# Fitting an antibody to a charged surface of glutathione peroxidase

This site on glutathione peroxidase from Erythrobacteraceae mixes acidic and basic side chains with exposed backbone and nonpolar patches. An antibody that covers it displaces water, so it must offer the buried polar groups new partners while also matching the shape of the surface. All structures and binding outcomes described here are inferred by computation, not observed in experiments.

Target: MTDDTKAEETKPQTPPMQLSVNPKSQHFDVDVLQRGVGIKFKDRVRTDIEEYNIPEGWVRVQAGKTVDRNGNPLTLKLNGPVEAWFEDLGDNPPVAKAG

Starting antibody Fv: VH: EVQLQESGPSLVKPSQTLSLTCSVTGDIFEDLTISWIRKFPGNKLEYMGYIDYEGDTDYHPSLKSRISITRDTSKNQHYLQLSSVTTEDTATYYCANDSEDYWGEGTLVTVSA VL: DIVLTQSPATLSVTPGDSVSLSCRASQSVSWRLHWYQQKSHESPRLLIKYIAIPASGIPSRFSGSGSGTDFTLSINSVETEDFGMYFCQQDKSATVTFGGGTKLEIK

This is the structural model for those sequences.
Amino acid sequence: MTDDTKAEETKPQTPPMQLSVNPKSQHFDVDVLQRGVGIKFKDRVRTDIEEYNIPEGWVRVQAGKTVDRNGNPLTLKLNGPVEAWFEDLGDNPPVAKAG
Amino acid sequence: EVQLQESGPSLVKPSQTLSLTCSVTGDIFEDLTISWIRKFPGNKLEYMGYIDYEGDTDYHPSLKSRISITRDTSKNQHYLQLSSVTTEDTATYYCANDSEDYWGEGTLVTVSA
Amino acid sequence: DIVLTQSPATLSVTPGDSVSLSCRASQSVSWRLHWYQQKSHESPRLLIKYIAIPASGIPSRFSGSGSGTDFTLSINSVETEDFGMYFCQQDKSATVTFGGGTKLEIK
Repeated sequence: MTDDTKAEETKPQTPPMQLSVNPKSQHFDVDVLQRGVGIKFKDRVRTDIEEYNIPEGWVRVQAGKTVDRNGNPLTLKLNGPVEAWFEDLGDNPPVAKAG
Repeated sequence: EVQLQESGPSLVKPSQTLSLTCSVTGDIFEDLTISWIRKFPGNKLEYMGYIDYEGDTDYHPSLKSRISITRDTSKNQHYLQLSSVTTEDTATYYCANDSEDYWGEGTLVTVSA
Repeated sequence: DIVLTQSPATLSVTPGDSVSLSCRASQSVSWRLHWYQQKSHESPRLLIKYIAIPASGIPSRFSGSGSGTDFTLSINSVETEDFGMYFCQQDKSATVTFGGGTKLEIK
């Protein structure tokens, strides 16, 4: 066996408990986002979620195409259970969830 | 997932009103927003407008005097009307969801005398 | 309206090449810049949202970068299924606009 086994398990196996697509947010993490993050909200997979918080149980989704004066999208905050996973981990990825 | 399908006439005469329907099926959710986009001959895309989950609309300024986007939430159908069409309105018309990661198949509408 | 200018209009490459497609905006679109792919006889498909975030199911060879007015879509090691049209789109303003497109074709 060669000793060139790589540290390919250095990548996190679950997404962070809070994550945002807004680069001005402290929860923005482009390296995480670039892996592809699947999100389930209230048992439905959503592709339109711009921010989530798993412990507090909410998401933000875009409210149409408008933005505020600072270039941030107008969003709706929706409460409910949130789960997230990395899309680069195949068919049964570990799931970040509350509890 | 959500599936989108456009339907309506493929041929419309100048000065008439173009009317299209977008039928939405699959895992429909209450805050779904639908946009209309068209592709002209020559591969130019134009965003026409949207209707959001509350029924509020926003239209491209060049179309504002001629366009109407409406919906019937009980039928999961969205409608595009474009009045006073000319041959310059010949295009493939698409509906798409609000994140635009799902698009309908598109429907070609030719405006010809 | 915010005008998006894409260059080059056509890019001829061999599978395996790495390429960059340019999108320049007439005024700042901040971080509200997205990329679409459209193959012949297909509907557009979202590739990259918010400059650099892949849409669901997009292969890792696609990446985006840029800020403000200058944006790049990169394809690392082009595959045969990648040939087609590529459009940038901005939704910074209420008037959403698309670029004129870049055709990626086989050399």

Residues are numbered sequentially along each chain, not by an antibody scheme. Antibody residues are labelled heavy-chain or light-chain.

## Step 1

Q: What does light-chain A52→F do in CDR-L2?

A: The modelled interaction gets stronger, and the substitution is kept. Alanine offers a backbone hydrogen bond to target Q34, whereas phenylalanine lies against target F28, V30, L33 and Q34. Covering this largely nonpolar patch probably explains the gain. Light-chain K49 also picks up a hydrogen bond to the backbone of target T47.

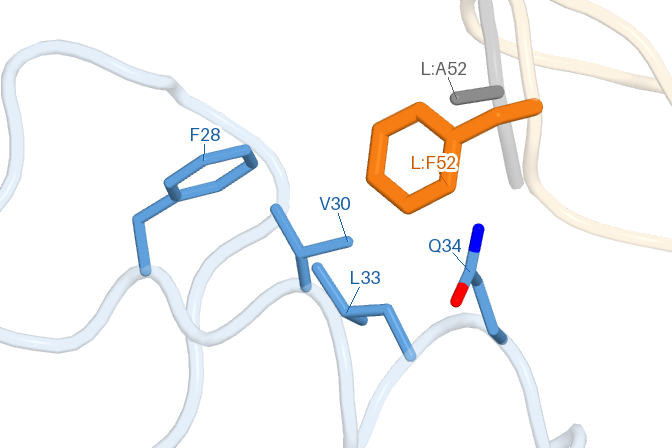
Light-chain A52→F, with the old side chain in gray, the new one in orange and target F28, V30, L33 and Q34 in blue. Here and below, any dashes link polar atoms that lie close in one sampled model; some don't hold up in repeat predictions, and the text doesn't count them.

## Step 2

Q: How does the design respond to light-chain P54→R/K92→Q?

A: This pair strengthens the modelled interaction and is carried forward. In CDR-L2, proline's packing against target Q34 gives way to a hydrogen bond from arginine to that residue's backbone. In CDR-L3, lysine's hydrogen bond to the backbone of target G71 is lost, and glutamine only grazes that loop.

Contacts also shift farther away, including a new salt bridge between heavy-chain E100 and target R44. Neither substitution can take the credit alone.

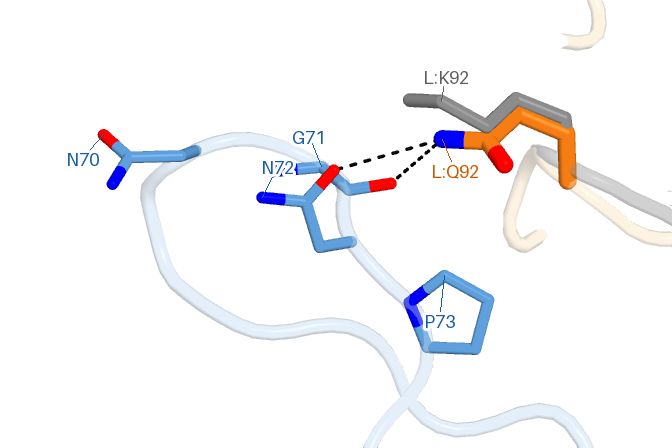
Light-chain K92→Q beside target N70, G71, N72 and P73.

## Step 3

Q: What follows from heavy-chain E30→Y in CDR-H1?

A: The modelled interaction gets weaker, so glutamate stays. It only brushes target K42, but tyrosine finds no lasting partner, and heavy-chain E100 loses a hydrogen bond to the backbone of target T47. The acid may supply a useful attraction to this basic region even without close contact.

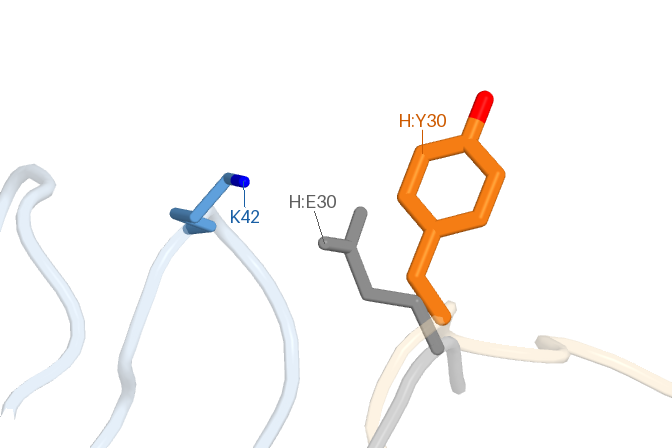
Heavy-chain E30→Y with target K42.

## Step 4

Q: And the neighbouring substitution, heavy-chain D31→Y?

A: It makes the modelled interaction far weaker and is dropped. Aspartate forms a salt bridge with target R46, despite sitting near the like charge of target D48. Tyrosine instead rests on target L78, while heavy-chain D27 and E100 lose contacts with target R44. The salt bridge appears to be worth much more than the new packing.

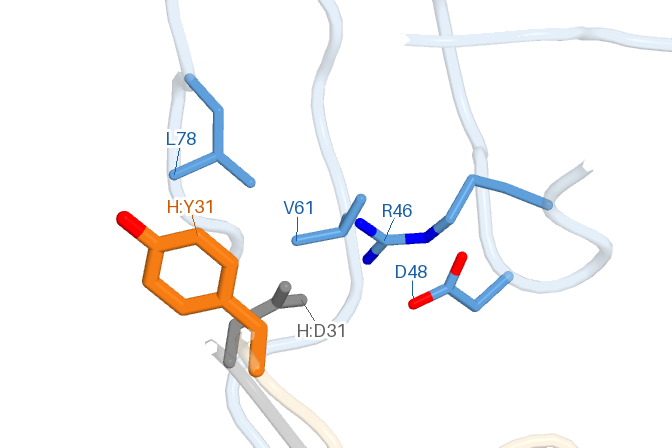
Heavy-chain D31→Y among target R46, D48, V61 and L78.

## Step 5

Q: What happens with heavy-chain F29→W/D98→N?

A: The result is a stronger modelled interaction, and both substitutions join the best design so far. Phenylalanine lies against target R44 and R46, while tryptophan concentrates on R46. In CDR-H3, aspartate's salt bridge with target K65 is exchanged for asparagine's packing on target G64, a hydrogen bond to that glycine's backbone and a backbone hydrogen bond with K65.

A broad ring suits arginine's flat face, and an amide suits exposed backbone, so either change could be responsible.

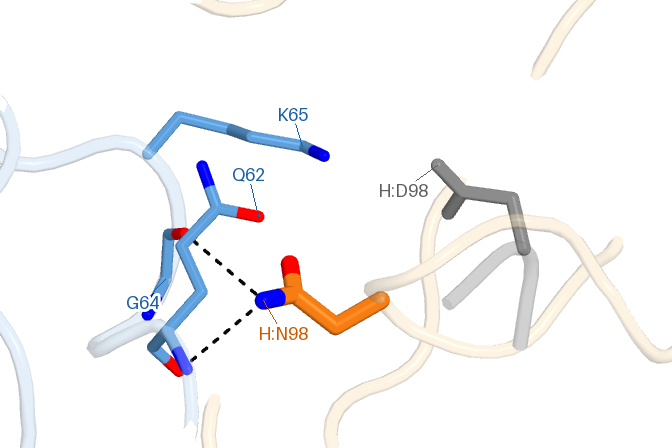
Heavy-chain D98→N near target Q62, G64 and K65, with the old antibody laid onto the new pose.

## Step 6

Q: Where does light-chain R54→S/Q92→W lead?

A: The modelled interaction stays about the same, and the pair is not adopted. Serine gives up arginine's now marginal contact with target Q34. Tryptophan sits on target P73, as glutamine already does, so the larger ring seems to add little.

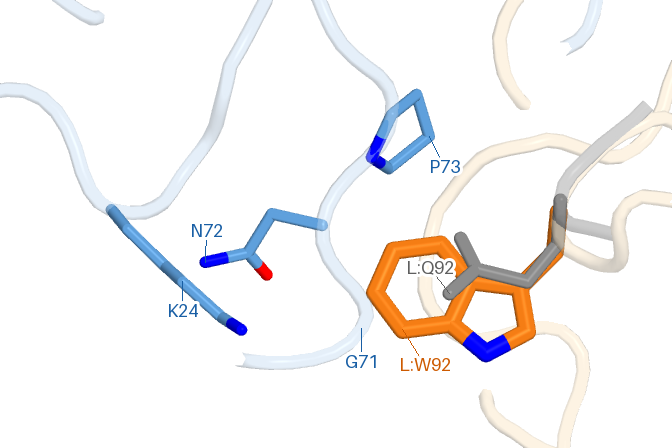
Light-chain Q92→W with target K24, G71, N72 and P73.

## Step 7

Q: What is the effect of heavy-chain W29→D/E30→W?

A: The modelled interaction becomes far weaker, and both are discarded. The old tryptophan covers target R46, and the glutamate by now forms a salt bridge with target K42. Both replacements lean on target R44 instead, and heavy-chain N98 loses its hold on target G64. These losses plausibly add up, though the pair does not reveal which substitution costs more.

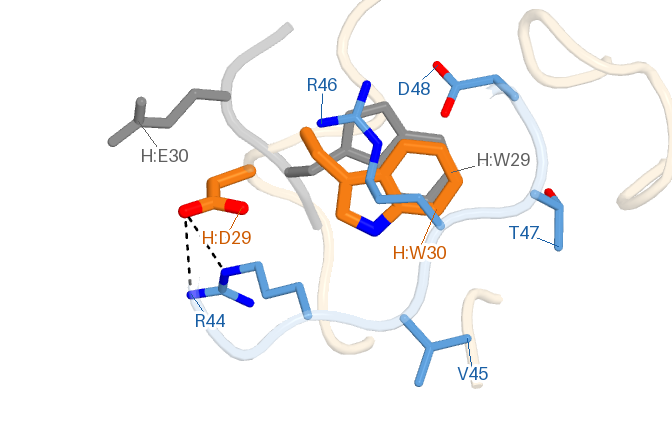
Heavy-chain W29→D/E30→W near target R44, V45, R46, T47 and D48, with the old antibody laid onto the new pose.

## Step 8

Q: How does light-chain V96→E fare in CDR-L3?

A: There is little change in the modelled interaction, so valine remains. Its packing against target K65 becomes a salt bridge, but light-chain D91 loses its own bridge to that lysine, and heavy-chain Y50 loses a hydrogen bond to the lysine's backbone. The new charge pair apparently just replaces an existing one.

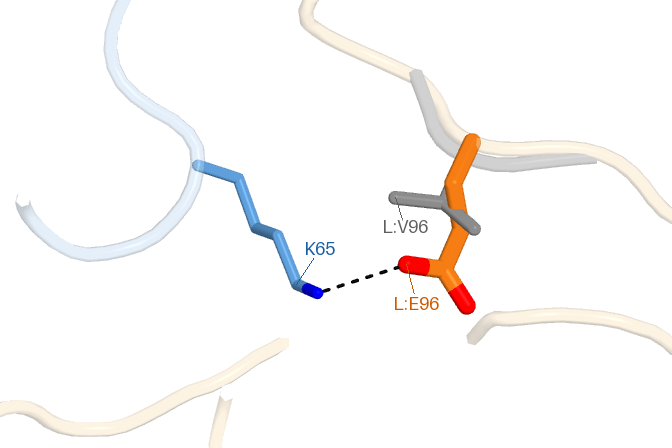
Light-chain V96→E beside target K65.

## Step 9

Q: What comes of light-chain R54→Y?

A: The modelled interaction holds about level, and arginine is retained. Both side chains merely skim target Q34, which suggests that a ring has little to cover here.

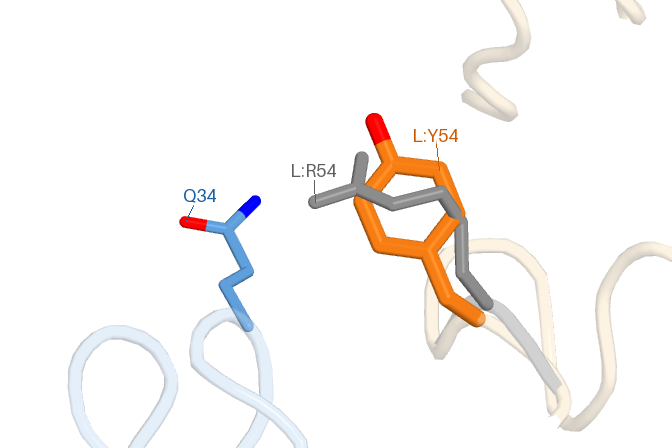
Light-chain R54→Y beside target Q34.

## Step 10

Q: What about heavy-chain I28→V/Y53→F?

A: These leave the modelled interaction much as it was and are set aside. Valine preserves isoleucine's backbone hydrogen bond to target R44, which needs no particular side chain. In CDR-H2, phenylalanine meets target L76 as tyrosine does, so the hydroxyl looks dispensable.

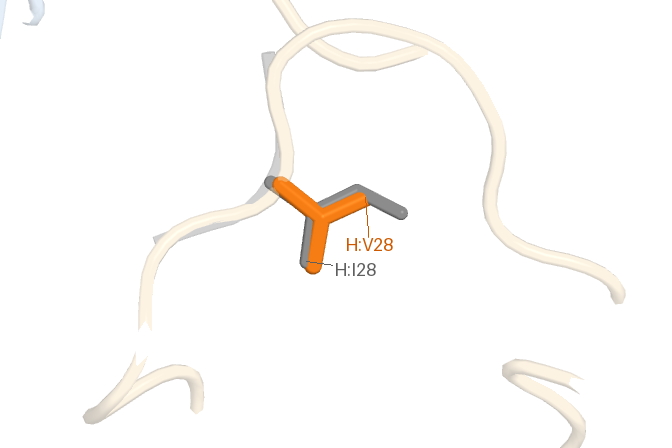
Heavy-chain I28→V, with no target residue near enough to be drawn.

## Step 11

Q: How does heavy-chain D27→E/W29→D compare with the best design so far?

A: The modelled interaction is about equally strong, and the pair is not kept. Glutamate settles against target R44, which the shorter aspartate hardly reaches. The aspartate replacing tryptophan still lies against target R46 and forms salt bridges with both arginines, while heavy-chain Y50 loses its hydrogen bond to the backbone of target K65.

Charge pairing may thus stand in for ring packing. Because heavy-chain W29→D is tolerated here, the loss in step 7 probably involves heavy-chain E30→W, alone or in combination.

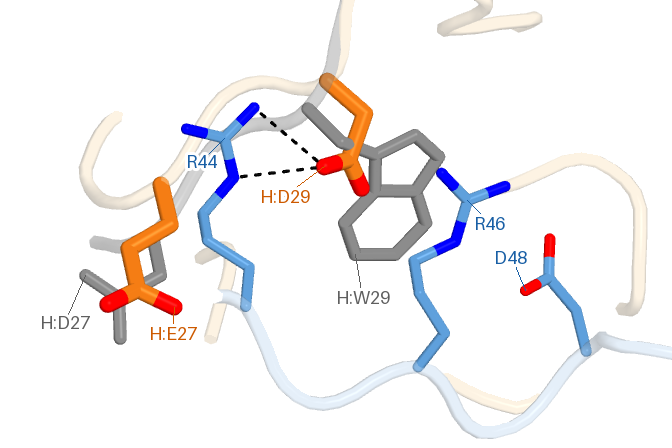
Heavy-chain D27→E/W29→D with target R44, R46 and D48.

## Step 12

Q: What does light-chain V96→L do?

A: It weakens the modelled interaction, so valine stays. Valine touches target K65, whereas leucine makes no stable contact, and heavy-chain N98 loses its hydrogen bonds with target G64 and K65. The longer side chain may disturb how this target loop sits between the antibody chains.

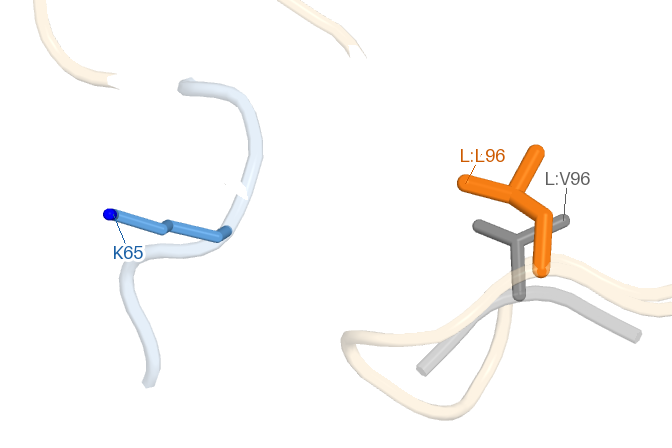
Light-chain V96→L with target K65.

## Step 13

Q: What is the outcome of light-chain F52→L?

A: The modelled interaction hardly changes, and phenylalanine is retained. Of the patch that the ring covers, leucine packs only against target V30, but it adds a backbone hydrogen bond to target Q34. Light-chain W31 also gains a hydrogen bond to target N22. These bonds may offset the reduced coverage.

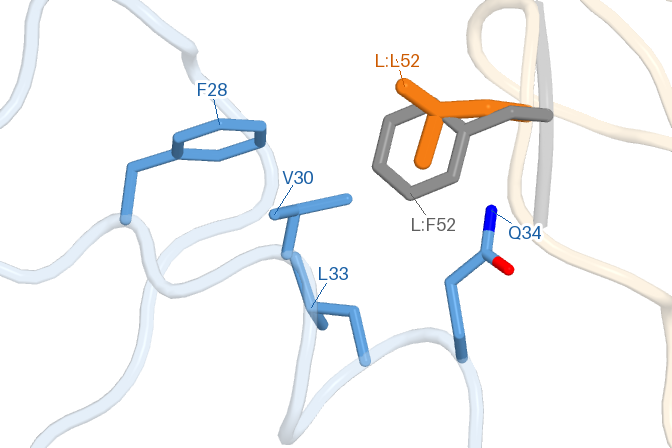
Light-chain F52→L with target F28, V30, L33 and Q34.

## Step 14

Q: How does the design take heavy-chain N98→R?

A: A weaker modelled interaction results, and asparagine stays. Arginine loses the hydrogen bonds with target G64 and K65 and finds no steady replacement. Heavy-chain I28 also loses its backbone bond to target R44. A long, positive side chain is probably a poor match for a close approach beside a lysine.

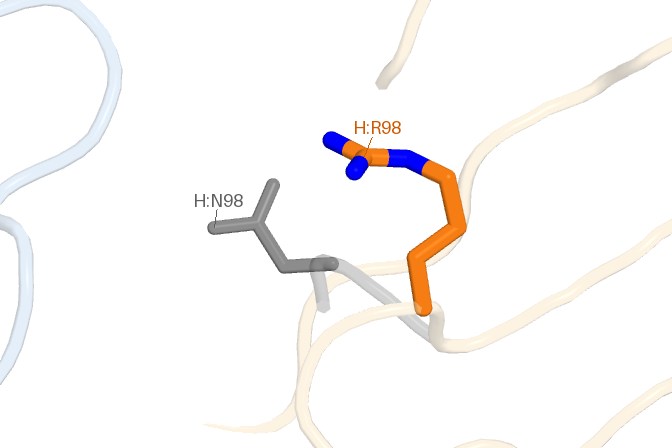
Heavy-chain N98→R, with the old antibody laid onto the new pose and no target residue near enough to be drawn.

## Step 15

Q: What happens with light-chain R54→N?

A: The modelled interaction is essentially unchanged, so the substitution is not adopted. Arginine's glancing contact with target Q34 disappears and asparagine makes no lasting one, again suggesting that this side chain contributes little.

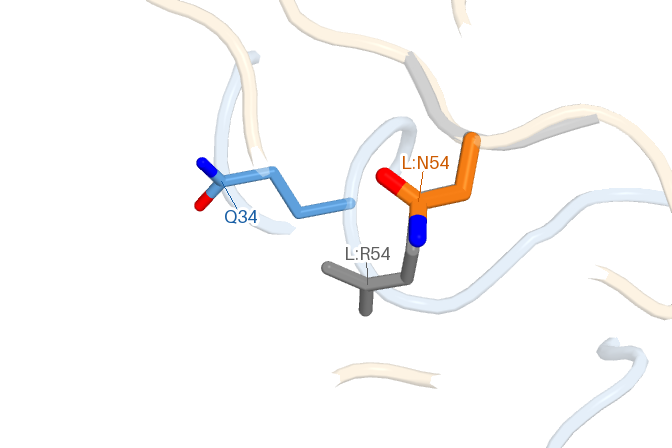
Light-chain R54→N with target Q34.

## What this target wants from a binder

The best design overall comes from step 5 and carries light-chain A52→F/P54→R/K92→Q and heavy-chain F29→W/D98→N. Its modelled interaction is far stronger than the starting antibody's, and its interface is predicted with confidence.

Final antibody Fv: VH: EVQLQESGPSLVKPSQTLSLTCSVTGDIWEDLTISWIRKFPGNKLEYMGYIDYEGDTDYHPSLKSRISITRDTSKNQHYLQLSSVTTEDTATYYCANNSEDYWGEGTLVTVSA VL: DIVLTQSPATLSVTPGDSVSLSCRASQSVSWRLHWYQQKSHESPRLLIKYIFIRASGIPSRFSGSGSGTDFTLSINSVETEDFGMYFCQQDQSATVTFGGGTKLEIK

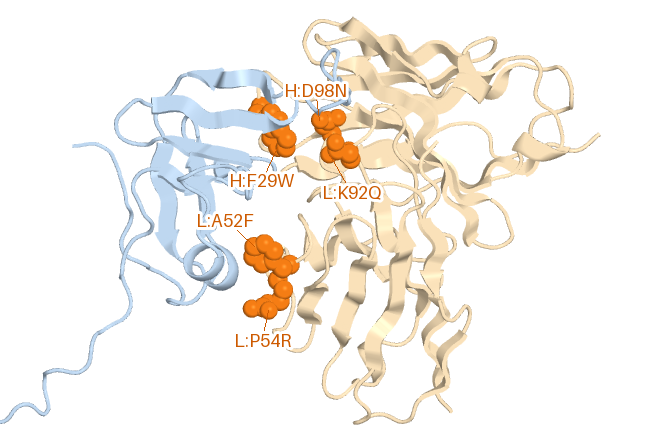
The final complex, with the target in pale blue, the antibody in pale orange and the substituted side chains as orange spheres.

The predictions favor a sizeable nonpolar side chain at light-chain 52, facing the patch around target V30, with phenylalanine and leucine faring alike. Light-chain W31, Y50 and I53 cover target V21, and light-chain R32 pairs with target E50, although these positions are untested.

Along target K42, R44 and R46, the predictions favor acids at heavy-chain 30 and 31, and every variant with an aromatic ring at either position fares worse. Heavy-chain 29 can meet target R46 with tryptophan, or with aspartate when accompanied by heavy-chain E27.

Around target G64 and K65, they favor a compact hydrogen-bonding residue such as asparagine at heavy-chain 98, with valine or glutamate at light-chain 96. Arginine at the former and leucine at the latter are best avoided. Heavy-chain E100 and light-chain D91 already pair with the lysine, and a further acid brings no predicted gain. Light-chain 54, by contrast, accepts varied side chains with little change in modelled binding.